Minibinder variants against ribosomal protein bL25

The target is large ribosomal subunit protein bL25 from Pseudomonadota.

Target sequence: MKINAEVRSAQGTGASRRLRRAGKVPGVLYGGQSGAEMIELDHKETLQQLKKEVFHASILDMSLAGKAEKVLLRDYQMHPWRTEILHVDFQRVSAKEKITMRVPLHFVNEESAPSVKLGGGVVNRIESELEVSCLPGDLPEYIEVDCGELEIGQSIHLSQLNLPDGVESAHLARGGEDLGVVAIQKARGPAADDEPSGDSEDGEDAASAESESEEKGDSSEA

Starting binder sequence: QSREERIREIREYLERYLRRYMDRRLYEYRKYVGSEEASRKYKKMLEEIYEEDLEEFMEEFINQ

Predicted structure:
Amino acid sequence: MKINAEVRSAQGTGASRRLRRAGKVPGVLYGGQSGAEMIELDHKETLQQLKKEVFHASILDMSLAGKAEKVLLRDYQMHPWRTEILHVDFQRVSAKEKITMRVPLHFVNEESAPSVKLGGGVVNRIESELEVSCLPGDLPEYIEVDCGELEIGQSIHLSQLNLPDGVESAHLARGGEDLGVVAIQKARGPAADDEPSGDSEDGEDAASAESESEEKGDSSEA
Amino acid sequence: QSREERIREIREYLERYLRRYMDRRLYEYRKYVGSEEASRKYKKMLEEIYEEDLEEFMEEFINQ
Repeated sequence: MKINAEVRSAQGTGASRRLRRAGKVPGVLYGGQSGAEMIELDHKETLQQLKKEVFHASILDMSLAGKAEKVLLRDYQMHPWRTEILHVDFQRVSAKEKITMRVPLHFVNEESAPSVKLGGGVVNRIESELEVSCLPGDLPEYIEVDCGELEIGQSIHLSQLNLPDGVESAHLARGGEDLGVVAIQKARGPAADDEPSGDSEDGEDAASAESESEEKGDSSEA
Repeated sequence: QSREERIREIREYLERYLRRYMDRRLYEYRKYVGSEEASRKYKKMLEEIYEEDLEEFMEEFINQ
């Protein structure tokens, strides 16, 4: 995925404001030997790209001052009440160093699962992304999670994922718990089947799970 | 709610909003740039941007 940036020479008080008024997004590119380099990008193009899942989850080809660089989007800042970008942060990547990225999960065979198709179950996607550790050349665009043989009450956990060669779960690699990724739950239909409410275990309905736990950079303050 | 109270509430919201992003940006920067001197310079730059943005957005809100 390609993105165009220019080296920004103007700094200091008010420079970012003037860039934004000119339809540009101020940014920084850090890493490598140079530390931090101040850049600017086209606002309209950058905003459109931010809407794409792959822009957040892949190695980008940045054209900067006529040179191609491999970069990651590390963070961005939006205007508090307008759909406008205030600032973007990119990091340079090295082919020889492992990176940590959040890669989207693609759930497949959800509708063909007998528990869903015939048994009245619904797929509960506990995680939408997986944090992986790998070399840049091994970074997948997505991870497939096959739901086709799950039964009601069953789940797939991090350790059960079929990860590509060279890719590992960053959470498990640092000794974290084997978290659930997807589960099949009994559907709450509009028509009760005269079954007692005891068949519906409301205490296992984890409605609070994953509501806002994966904000970019927010957990850094804990 | 008085106009003065509303302005104060919006300013407090913007301060939290902008500081949260500033702190996160500094945290990410320090992870990938090991130099304390570079981190201190970047923090100073972010604080200047924070102040400029706060005043710009307050002006924008007041003039709505």

All structures and outcomes here come from computation, and none has been measured in an experiment.

Variant 1. E56M + F57K ranks lower than the starting design, which remains the incumbent. In the binder's second helix, Glu56 forms a salt bridge with target Arg17, and Phe57 rests against target His79, Pro80 and Leu86. The variant cannot be placed reliably, so its contacts are unknown. Removing an acid and putting a charge on a largely nonpolar patch are both plausible costs.

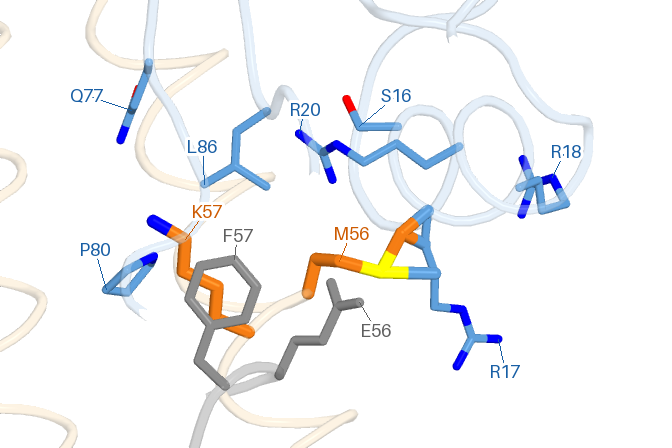
F57K and E56M near target Arg17, Arg20, Pro80 and Leu86, with old side chains gray, new ones orange and target residues blue. The close-ups each come from a single predicted structure, whose polar contacts are dashed; the text counts only contacts that most of the models share.

Variant 2. Y21L + I49E is predicted to bind far better and becomes the incumbent. In the first helix, Tyr21 lies against target Tyr76 and Gln77, whereas Leu21 keeps only Gln77 and adds a backbone hydrogen bond to it. In the second helix, Glu49 hydrogen-bonds to target Ser16, which Ile49 only grazes. The binder shifts, its Tyr32 switching hydrogen-bond partners from target Arg74 to Gln91 and its Arg25 losing a salt bridge to target Asp89. The smaller leucine may let the helix settle, but either replacement could drive the gain.

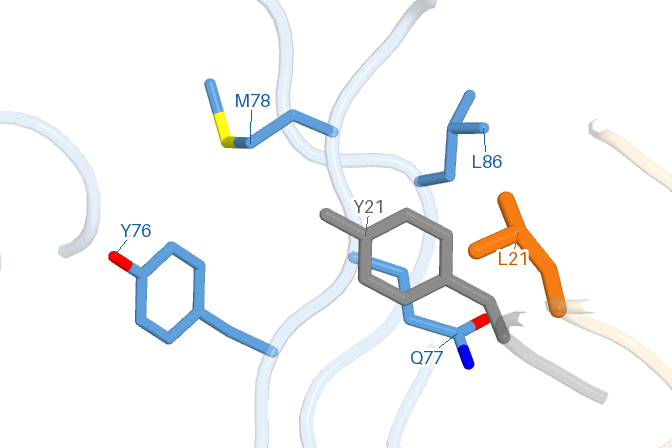
Y21L beside target Tyr76, Gln77, Met78 and Leu86.

Variant 3. Y13R + E28K ranks about level with the incumbent and is not kept. In the first helix, Arg13 gives up a marginal contact with target Pro80. Position 28 leaves target Tyr30 for a salt bridge with Asp75 and a hydrogen bond to the Arg74 backbone. Binder Tyr32 loses its hydrogen bond to target Gln91, so gains and losses may cancel.

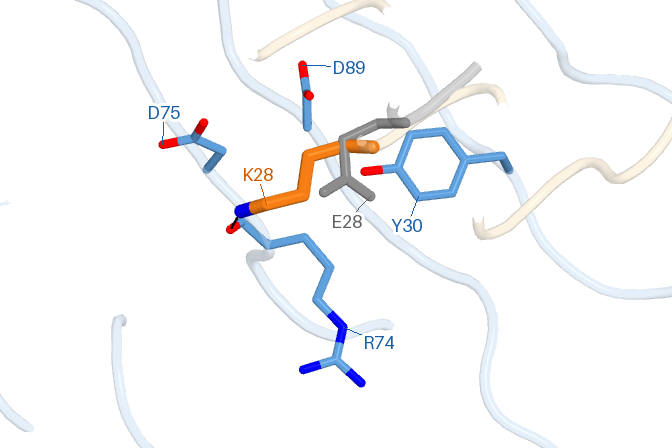
E28K among target Tyr30, Arg74, Asp75 and Asp89.

Variant 4. F57Y + E60A is computed to be strongly unfavorable. Tyr57 retains target His79 and Leu86 but loses the phenylalanine's contacts with Pro80 and Trp81. Ala60 can make neither the glutamate's hydrogen bond to target His79 nor its salt bridge with Arg82. Both replacements loosen the hold on one target loop, which probably explains the drop.

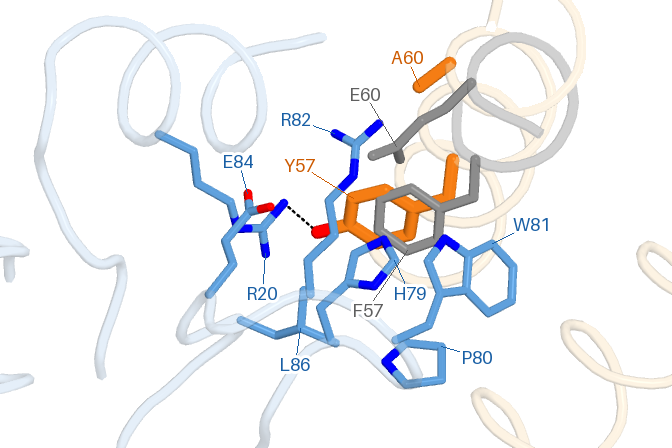
F57Y and E60A at target His79, Pro80, Trp81 and Arg82.

Variant 5. L21M + R25K is far inferior by the score. Met21 reaches target Leu86 but lacks the leucine's backbone hydrogen bond to Gln77. Lys25 still touches target Gln77 and His87, without the arginine's hydrogen bond to His87. Although both replacements are conservative, the lost bonds suggest that side-chain shape matters along these target strands.

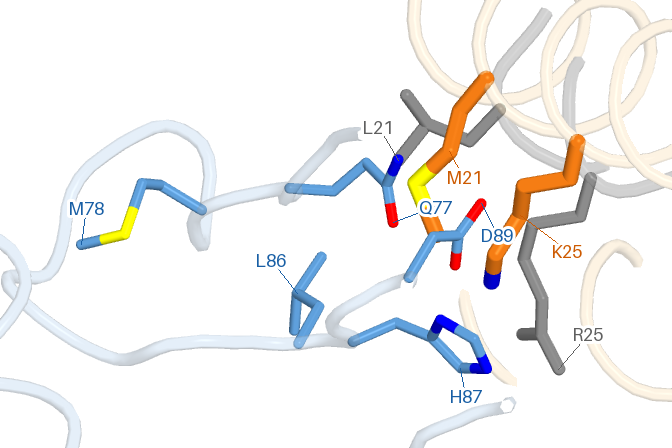
R25K and L21M facing target Gln77, Leu86 and His87.

Variant 6. Y32L + M45Y ranks much lower than the incumbent. Leu32 keeps target Tyr30 and Gln91 and adds Arg74, but has no hydroxyl to bond with Gln91. Tyr45, in the second helix, stays on target Met38 and gains hydrogen bonds to target Arg8 and His87. These apparently fail to offset losses that include binder Leu21's backbone bond to target Gln77 and binder Tyr42's contact with target Met38.

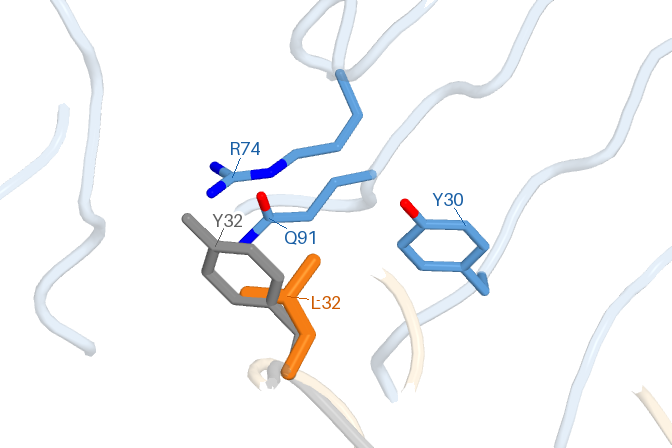
Y32L near target Tyr30, Arg74 and Gln91, with the old binder overlaid on the new pose.

Variant 7. Y29D + F57Y is predicted to bind far worse. In the incumbent, Tyr29 of the first helix covers target Tyr30 and Ala36, while Phe57 sits by the target's Pro80 loop. The variant's placement is too uncertain for contacts to explain the result. A short, charged aspartate may be a poor substitute for a packed ring, though its effect is not isolated.

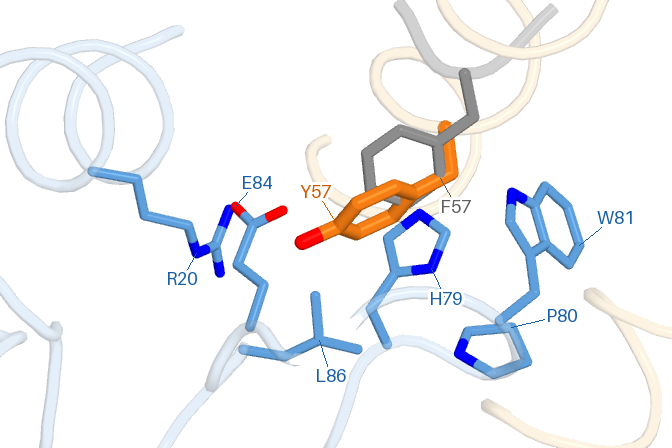
F57Y with target His79, Pro80, Trp81 and Leu86.

Variant 8. E48A + E56G is computed to be roughly neutral, and the incumbent stays. Ala48 drops a faint contact with target Thr13, and Gly56 hardly reaches target Arg17, against which the glutamate lay. Binder Ile10 meanwhile meets target Trp81. Neither of these second-helix glutamates appears essential in this background.

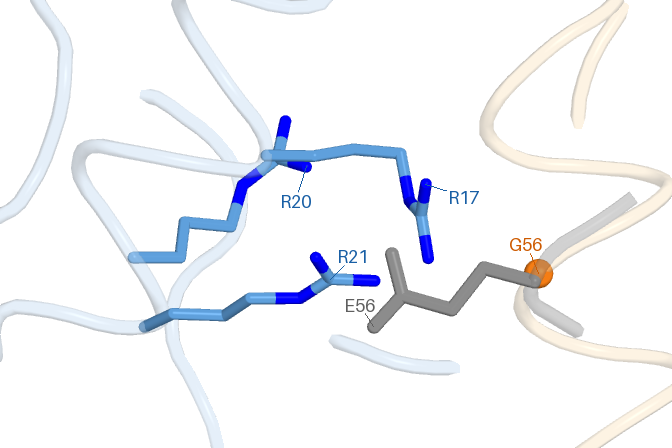
E56G opposite target Arg17, Arg20 and Arg21.

Variant 9. I10M + Y32F is superior by the score, and both replacements join Y21L + I49E in the incumbent. Met10, early in the first helix, leans on target Trp81, where Ile10 has no consistent contact. Phe32 gives up the hydrogen bond to target Gln91 but extends its packing from Tyr30 and Gln91 to Gly31 and Arg74. Binder Glu28 gains a salt bridge with target Arg74, while binder Phe57 leaves target Trp81. Broader packing is a likely benefit, with the credit belonging to the pair.

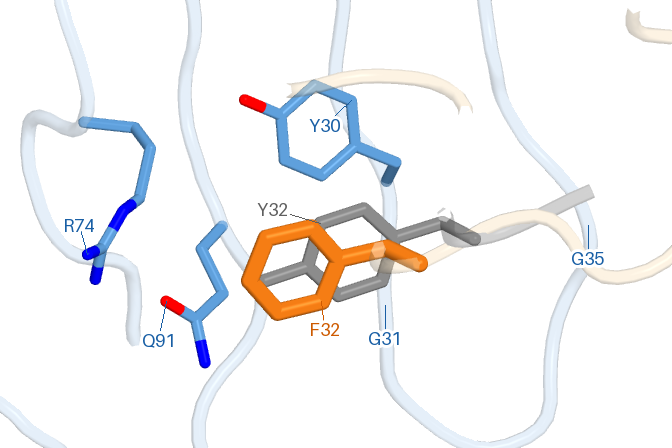
Y32F amid target Tyr30, Gly31, Arg74 and Gln91.

Variant 10. M10Y + Y42W ranks far lower than the new incumbent. Tyr10 still meets target Trp81, but Trp42 in the second helix leaves target Met38 and only brushes Val28. Binder Leu14 loses target Trp81, and binder Leu21 and Arg24 lose their hydrogen bonds to target Gln77 and Tyr76, respectively. The bulkier rings may nudge the first helix out of place.

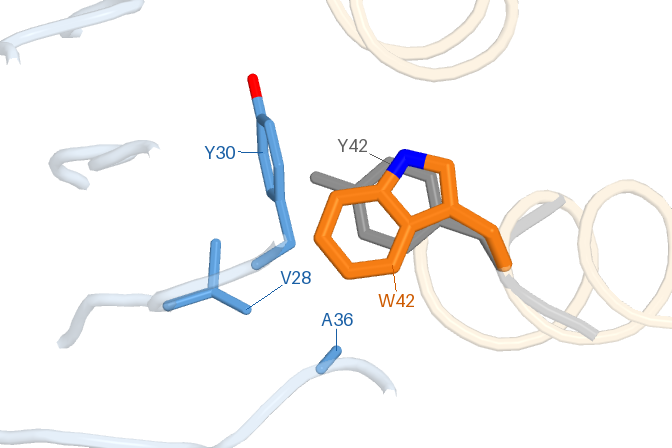
Y42W near target Val28, Tyr30 and Ala36, with the old binder overlaid on the new pose.

Variant 11. E56R + F57Y is computed to be highly unfavorable. Arg56 trades the salt bridge with target Arg17 for one with Glu84, and brings its positive charge close to target Arg17 and Arg82. Tyr57 keeps the phenylalanine's partners and adds target Trp81. Repulsion is a reasonable explanation, but the tyrosine may contribute, since it also appears in variants 4 and 7.

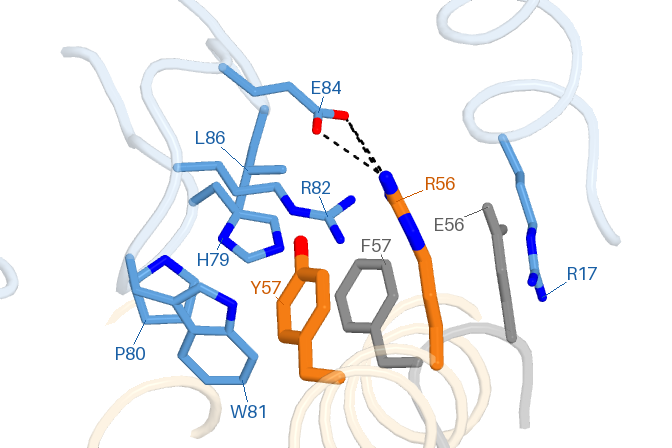
F57Y and E56R near target Arg17, Pro80, Arg82 and Glu84.

Variant 12. E48I + E55R leaves the ranking essentially unchanged and is not carried forward. Position 48 only skims target Thr13 with either side chain. Arg55 comes near target Arg17, whereas Glu55 has no stable partner. Both positions seem peripheral enough to tolerate a change of charge.

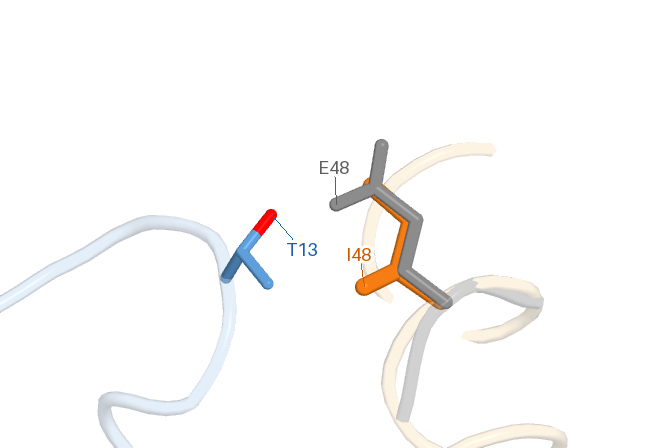
E48I next to target Thr13.

Variant 13. With M10L + Y29M, the design is predicted to bind much worse. Leu10 scarcely reaches target Trp81, and Met29 touches target Tyr30 in place of Val28 and Ala36. Binder Leu14 loses target Pro80 and binder Leu21 loses its backbone bond to target Gln77, although binder Arg25 regains its salt bridge with target Asp89. The methionine's reach, the tyrosine's ring or both may help seat the first helix.

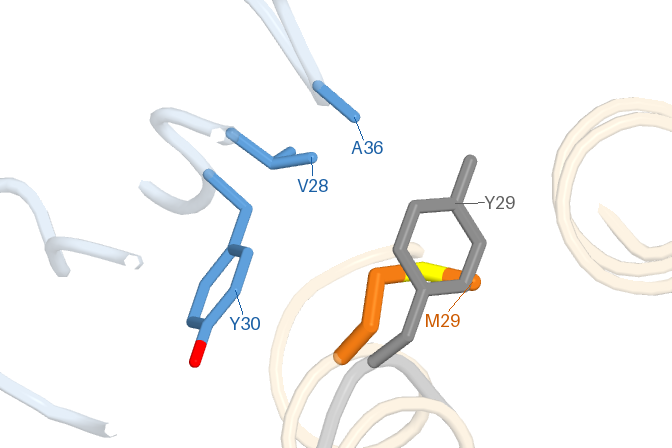
Y29M by target Val28, Tyr30 and Ala36.

Variant 14. F32L + D53N is greatly inferior by the score. Leu32 holds target Tyr30 and Gln91 but loses Gly31 and Arg74. In the second helix, Asn53 reduces a salt bridge with target Arg20 to a hydrogen bond. Binder Leu21 again loses its backbone bond. New salt bridges elsewhere seem not to make up for the missing ring and charge.

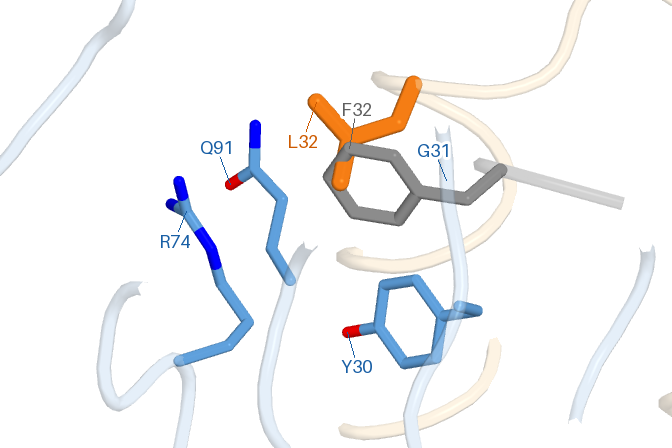
F32L with target Tyr30, Gly31, Arg74 and Gln91.

Variant 15. L14F + R24N ranks far lower. In the first helix, Phe14 keeps target Trp81 but loses the leucine's contact with Pro80. Asn24 is short and neutral, and makes neither the arginine's salt bridge with target Asp75 nor its hydrogen bond to the Tyr76 backbone. Either loss could account for the decline.

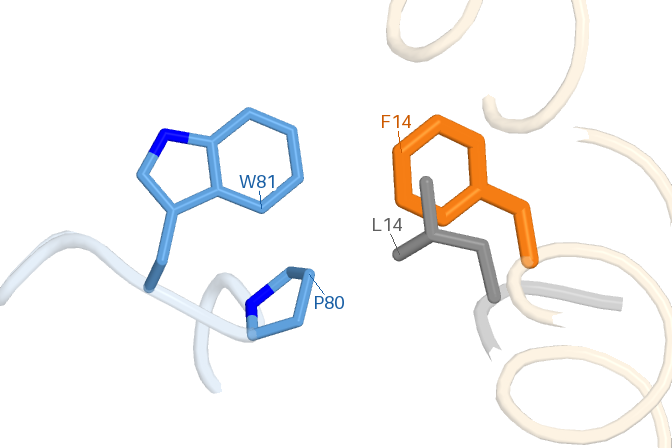
L14F beside target Pro80 and Trp81.

The best design is variant 9, which carries I10M + Y21L + Y32F + I49E and is predicted to bind far better than the start, with a confidently modelled interface.

Final binder sequence: QSREERIREMREYLERYLRRLMDRRLYEYRKFVGSEEASRKYKKMLEEEYEEDLEEFMEEFINQ

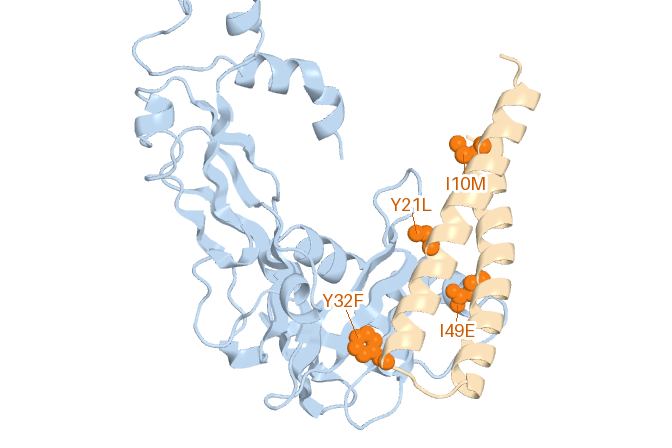
The whole final complex, with the target pale blue, the binder pale orange and side chains that differ from the start as orange spheres.

The predictions favor a binder that surrounds the target's Pro80 and Trp81 with nonpolar and aromatic side chains: Met10, Leu14, Tyr17, Phe57 and Phe61. Along the target's strands, they favor binder Leu21 at Gln77, Arg24 paired with Asp75, and Arg25 bonded to His87. Binder rings at 29 and 32 cover the region around target Tyr30, while binder Tyr42 and Met45 rest on target Met38. The second helix supplies acids, with Glu49, Asp53 and Glu60 meeting target Ser16, Arg20 and Arg82, respectively. Binder positions 48 and 55 look tolerant.

The predictions disfavor leucine at binder position 32, tyrosine or lysine at 57, arginine at 56, tryptophan at 42, and short neutral residues at 24 and 60. Loss of the backbone hydrogen bond between binder position 21 and target Gln77 repeatedly accompanies a large drop. Because every variant changes two residues, each preference at a single position remains an inference.